# Design review: a minibinder against a DUF6894 protein

The target was a DUF6894 domain-containing protein from Hyphomicrobiales, possibly a single domain of a longer chain. Its site consisted of a β-strand available for backbone pairing and a neighbouring helical face.

Target sequence: MARYYFDLHNGEGPTRDEHGTELKSREDIPKELTRILLDVARDELPAGDRMTIAITVRDESGDPVTVASLVFNNEWLDVLR

Starting binder, 89 residues: SSAARRGKGRQLVTLELKIDNVSEDLIEALREYREDYRKEYEEYKKNEGDEKEIRYMEEILDILEMVKELLKEMYEEQKAEEEAEEGEQ

Predicted structure:
Amino acid sequence: MARYYFDLHNGEGPTRDEHGTELKSREDIPKELTRILLDVARDELPAGDRMTIAITVRDESGDPVTVASLVFNNEWLDVLR
Amino acid sequence: SSAARRGKGRQLVTLELKIDNVSEDLIEALREYREDYRKEYEEYKKNEGDEKEIRYMEEILDILEMVKELLKEMYEEQKAEEEAEEGEQ
């Protein structure tokens, strides 16, 4: 078991994870990371035509382990009318 | 990284995802996540929930499917790259 910290970057400035999450192993990080990305995306998708989310994972030493990002684009095609 | 595109009438939705170490376990976890959300959607819709929220949940289900497809493509790319590197001897 080790504790990892999932910092969010979404254009409003970084949000530092002060609690962290205990995971059985480092191999569980991609799964938890994806879950958090999707949770954030669900909350923010109505906001507009473009969304960028990045999450940086830190270990207990504060060292970065990995990063993931999701970019969403929603374009209206009505201009062709 | 990978990208996906989907047109829905007068709207084009695209996603770009960058994540390391995509595995079969991760793809299965996303399938389970989407299925759990689909159950929430069906229950909300069954209880005559707000129509705007229902449409929003449907958009989320579409996005979750796009993410699943992206993860599958990324997994196949990782596998192909690993096989090519092993075969360069």

Binder residues 10–18 formed a strand paired with target S69, V71, N73, E75 and L77, while two binder helices lay against the target between P30 and P46. All structures and outcomes here were predicted by models, and none was tested experimentally. Each step was compared with the working design, the best variant up to that point.

## Step 1: R10G

R10, at the start of the binder's pairing strand, made a backbone hydrogen bond with target L77 and a salt bridge with D78. R10G was best read as an upgrade to predicted binding, and it was kept. Glycine retained the backbone bond but lost D78, so the contacts did not explain the gain.

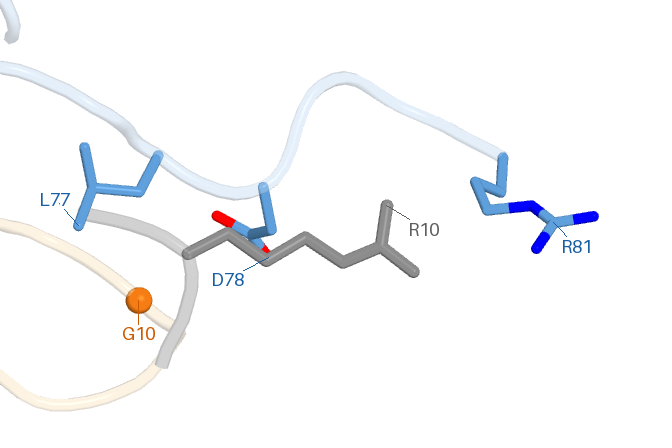
R10G beside target L77, D78 and R81, with the old side chain gray, the new one orange and target residues blue. Here and below, any dashes link polar atoms that lie close in one sampled model; a bond that most other predictions lack is treated as absent in the text.

## Step 2: I60F

I60, in the binder's second helix, rested against target R42. Introducing I60F increased the predicted affinity, and the edit was carried forward. The ring reached target L38, A41, R42 and L45. Fuller coverage of this largely hydrophobic patch probably outweighed the hydrogen bonds to R42 lost by binder Y33 and Y56.

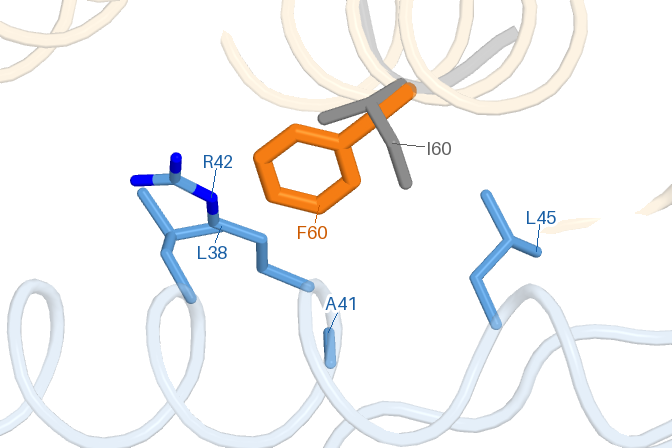
I60F with target L38, A41, R42 and L45.

## Step 3: E59L

Binder E59, in the same helix, only grazed target L45. The computed change in binding for E59L was an increase, so it joined the working design. Leucine packed against target L45 and F72, although binder L17 lost contact with target L70. A nonpolar side chain presumably suited these neighbours better than a carboxylate.

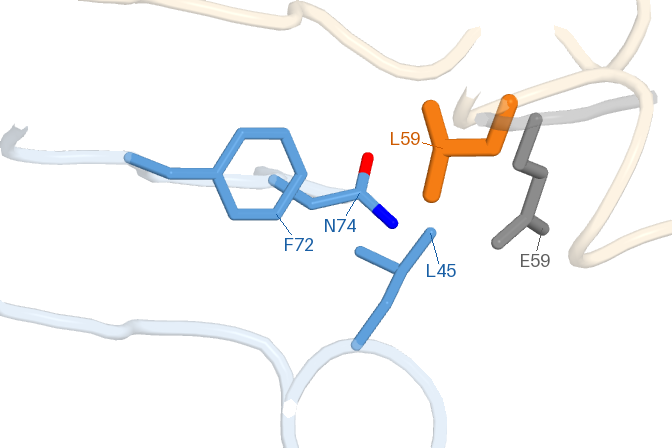
E59L with target L45, F72 and N74.

## Step 4: A29F

A29, in the binder's first helix, touched target K31. With A29F, binding was expected to be comparable, and alanine stayed. Phenylalanine additionally reached target T34 and R35, but these polar neighbours may have offered an aromatic ring little reward.

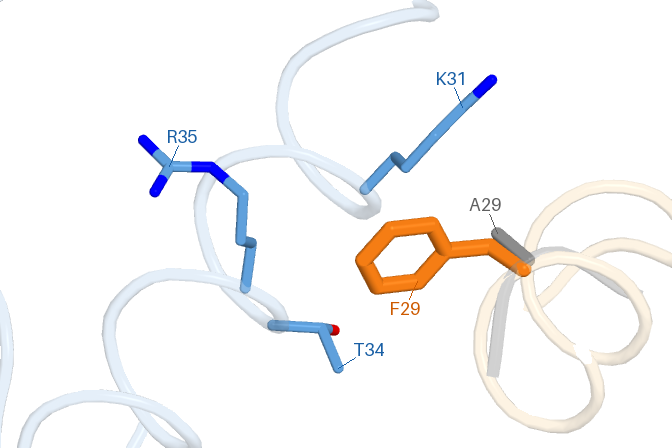
A29F with target K31, T34 and R35.

## Step 5: L15V+A29F

L15, on the binder strand, lay against target L70 and F72, while binder A29 touched target K31. L15V+A29F amounted to a neutral pair for predicted binding and was set aside.

Valine only skimmed target L70, V71 and F72, and phenylalanine again met K31, T34 and R35. Binder I63 also lost target L45. Since A29F alone had been neutral, the shorter side chain at 15 seemed tolerable in this setting.

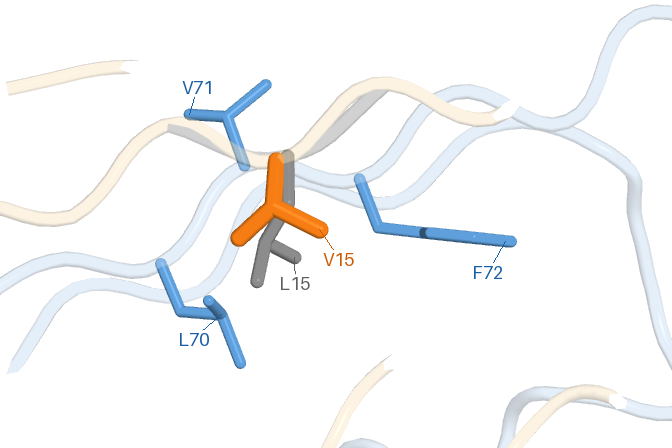
L15V with target L70, V71 and F72.

## Step 6: K18D+V67Y

K18, at the end of the binder strand, paired through its backbone with target S69, and V67 in the second helix scarcely reached target L38. Introducing K18D+V67Y raised the modelled affinity, and both edits were kept.

Aspartate preserved the backbone bond. Tyrosine hydrogen-bonded to target T34 and packed against T34, L38 and L70, while binder L17 regained target L70 and binder I19 gained target P30. A ring bridging the target's helix and strand was a plausible cause, but neither edit was tried alone, so the credit belonged to the pair.

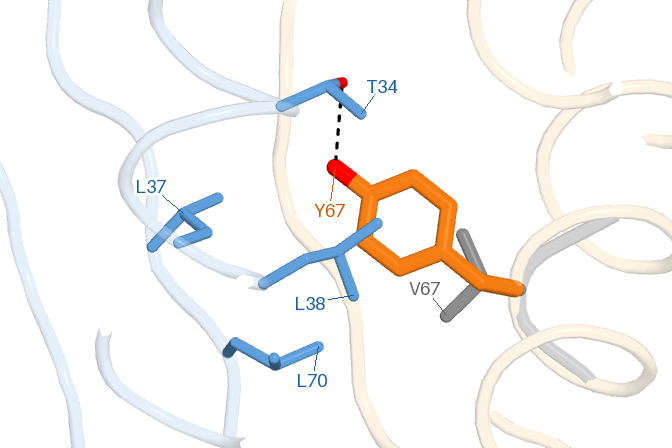
V67Y with target T34, L37, L38 and L70.

## Step 7: G10L

G10 held the binder strand to target L77 through its backbone alone. For G10L, the predicted change in binding was negligible, and glycine remained. Leucine kept the bond and added packing against L77. Its similar result suggested that the earlier gain came from removing arginine more than from any special property of glycine.

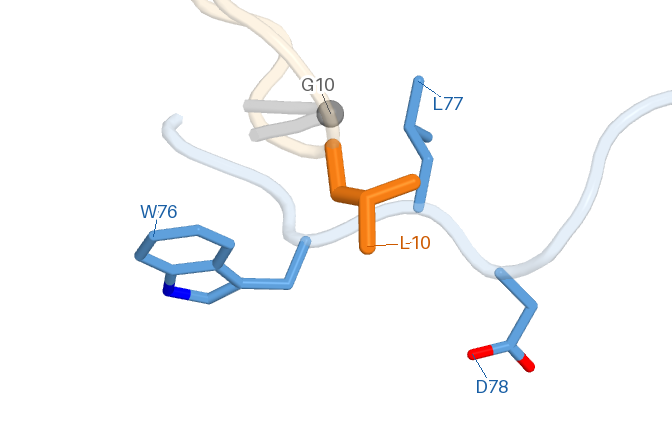
G10L with target W76, L77 and D78.

## Step 8: I63F

I63, in the binder's second helix, contacted target L45 and F72. With I63F in place, binding was predicted to be poorer, and the edit was dropped. The ring kept those partners and added target L38, A41 and L70, but binder F60 lost L38. Two rings a helical turn apart may have competed for the same space.

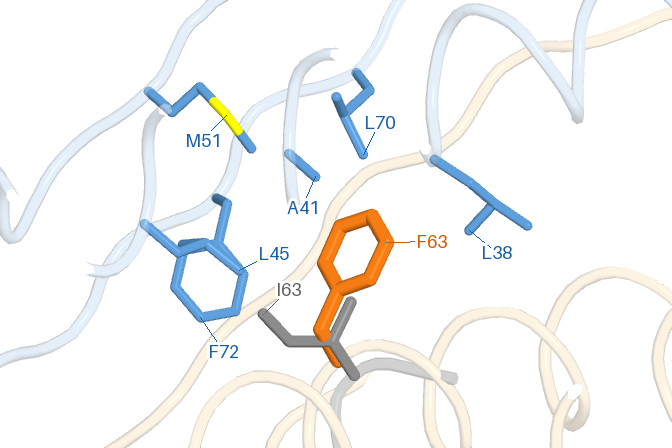
I63F with target L38, A41, L45, M51, L70 and F72.

## Step 9: F60Q

F60, in the working design's second helix, covered target L38, A41 and R42. F60Q registered as a large downgrade to predicted binding and was rejected. The binder could no longer be placed reliably, so no new contacts could be read. A polar amide was probably a poor substitute for the ring on this hydrophobic surface.

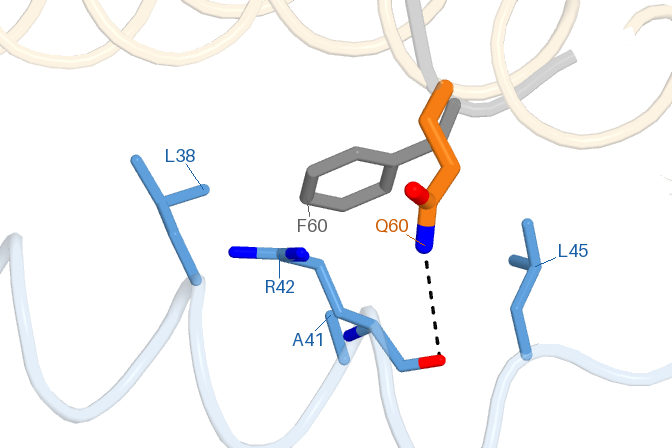
F60Q with target L38, A41, R42 and L45.

## Step 10: T14P

T14, midway along the binder strand, shared backbone hydrogen bonding with target N73. Introducing T14P decreased the computed affinity, so threonine was retained.

Proline still bonded to N73, but binder G10 lost its bond to target L77, and binder Q11 lost its hydrogen bond and packing with target N74. Proline lacks an amide hydrogen and restricts the backbone, which likely disturbed pairing toward the start of the strand.

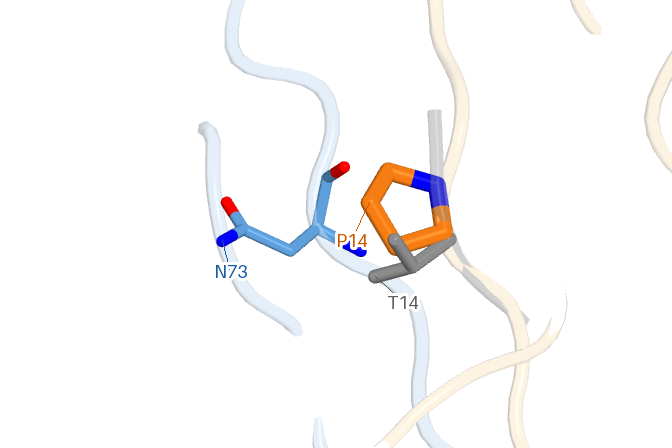
T14P with target N73.

## Step 11: R55A

R55, in the binder's second helix, had no consistent contact with the target. The modelled change in binding for R55A was essentially none, and the working design stood. Alanine made no lasting contact either, suggesting that this position contributed little to the interface.

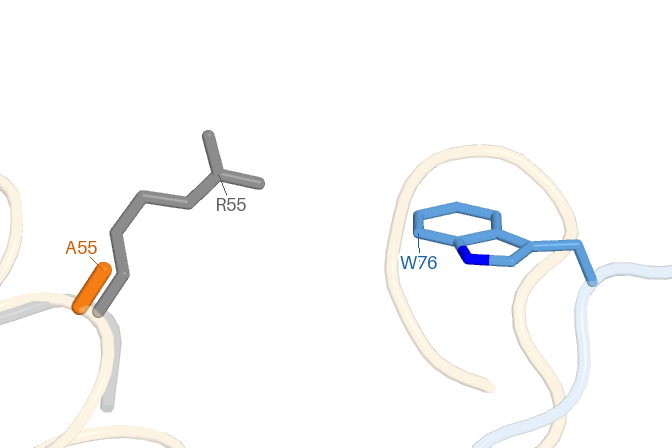
R55A with target W76.

## Step 12: Y67K

From the binder's second helix, Y67 hydrogen-bonded to target T34 and lay across T34, L38 and L70. With Y67K, binding was expected to be far poorer, and tyrosine stayed. No dependable bound arrangement emerged. The likely cost was losing the ring and its hydroxyl while bringing a charge toward the target's leucines.

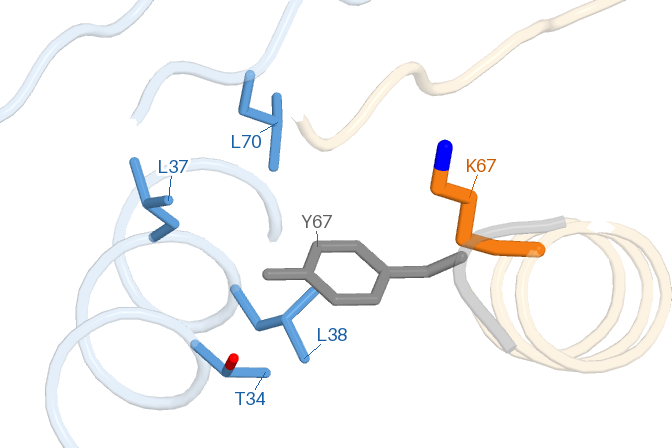
Y67K with target T34, L37, L38 and L70.

## Step 13: I63M

Binder I63 sat against target L45 and F72, a helical turn from binder F60. I63M came out as a neutral edit for predicted binding and was not adopted.

Methionine met target A41, M51 and F72. Binder L59 gained target N74, while binder Q11 and L17 lost their packing against target N74 and L70, respectively. A flexible hydrophobic chain apparently fitted where the rigid ring had not, though it offered no net advantage.

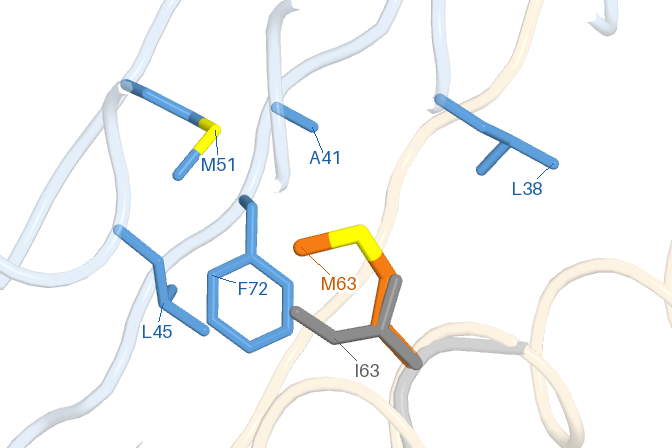
I63M with target L38, A41, L45, M51 and F72.

## Step 14: G9N+L15V

G9, in the loop before the binder strand, lightly brushed target W76, and binder L15 contacted target L70 and F72. Introducing G9N+L15V lowered the predicted affinity, and neither edit was kept.

Asparagine settled against W76, while valine made only glancing contact with target L70, V71 and F72. As with T14P, binder G10 and Q11 lost their bonds to target L77 and N74. Replacing the flexible glycine may have strained the entry to the strand, but G9N was never tried alone, and L15V could have contributed.

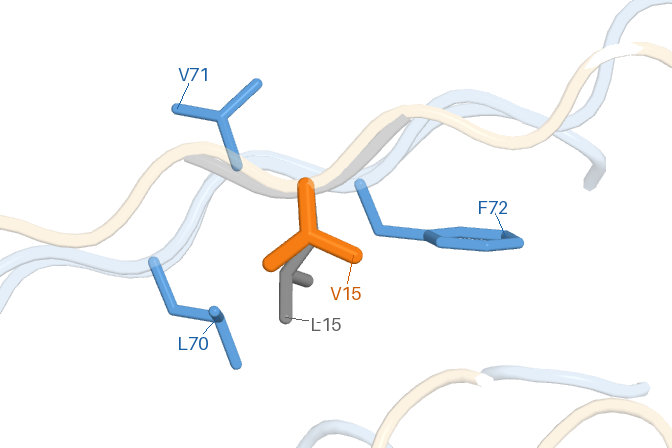
L15V with target L70, V71 and F72.

## Step 15: L26K

L26, in the binder's first helix, nestled among target P30, K31 and T34. The predicted change in binding for L26K was a large decrease, so leucine remained.

Lysine kept only P30, and binder I19 lost target P30 and L33. New contacts from binder A29 to target T34 and binder Y33 to target R35 did not compensate, nor did a salt bridge from binder E32 to target K31. The charge probably disrupted a small hydrophobic cluster and shifted the helix.

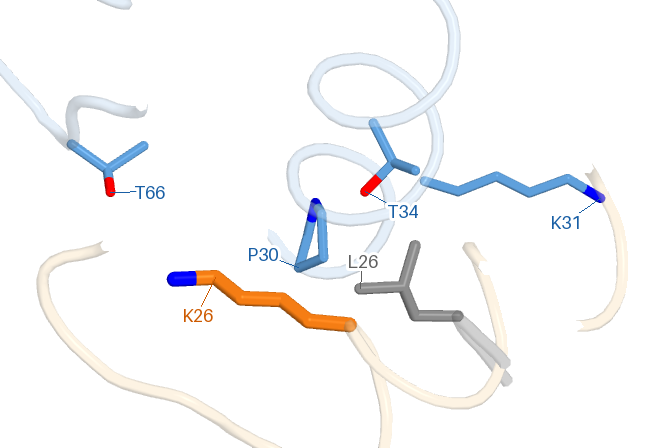
L26K with target P30, K31, T34 and T66.

## Step 16: D18N

D18, on the binder strand, made a backbone hydrogen bond with target S69. With D18N, binding was predicted to be comparable, and aspartate was retained. Asparagine made the same bond, suggesting that a negative charge was unnecessary here. Whether removing the original lysine had helped remained open.

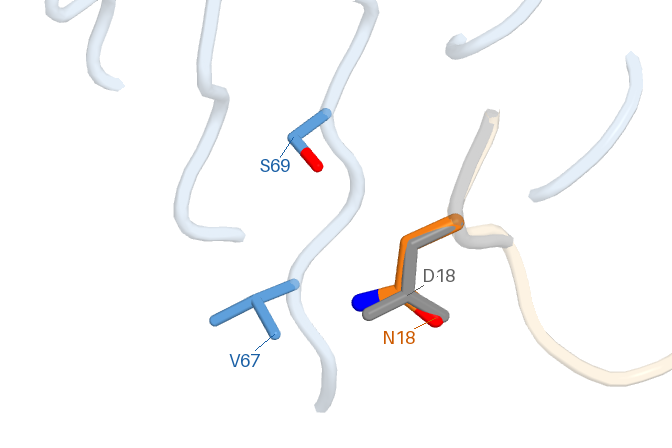
D18N with target V67 and S69.

## R10G+K18D+E59L+I60F+V67Y

The best design overall was the one reached in step 6. Its predicted binding was far better than that of the starting binder, and its interface was modelled with confidence.

Final sequence: SSAARRGKGGQLVTLELDIDNVSEDLIEALREYREDYRKEYEEYKKNEGDEKEIRYMELFLDILEMYKELLKEMYEEQKAEEEAEEGEQ

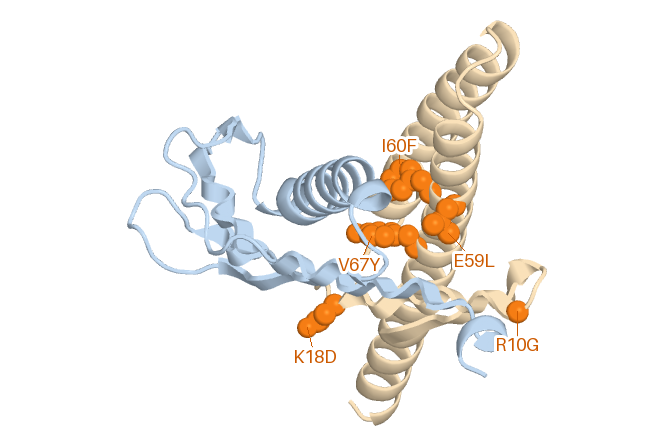
The whole final complex, with the target pale blue, the binder pale orange and side chains that differ from the start as orange spheres.

## What this target wanted from a binder

The predictions favored an uninterrupted binder strand at positions 10–18, paired with target S69 through L77, with hydrophobic V13, L15 and L17 facing target L70 and F72. Glycine or leucine served at binder position 10, and aspartate or asparagine at 18.

Beside that strand, they favored hydrophobic coverage from the binder's second helix: leucine at 59 against target L45 and F72, phenylalanine at 60 over target L38, A41 and R42, and isoleucine or methionine at 63. Tyrosine at 67, adopted together with K18D, spanned target T34, L38 and L70. On the first helix, leucine at 26 appeared to anchor the binder near target P30. Extra contacts at binder positions 10 and 29 brought no computed benefit.

The predictions argued most strongly against polar or charged replacements at binder positions 26, 60 and 67. They also disfavored phenylalanine at 63 next to F60, and changes that loosened the start of the paired strand, as T14P and G9N+L15V did.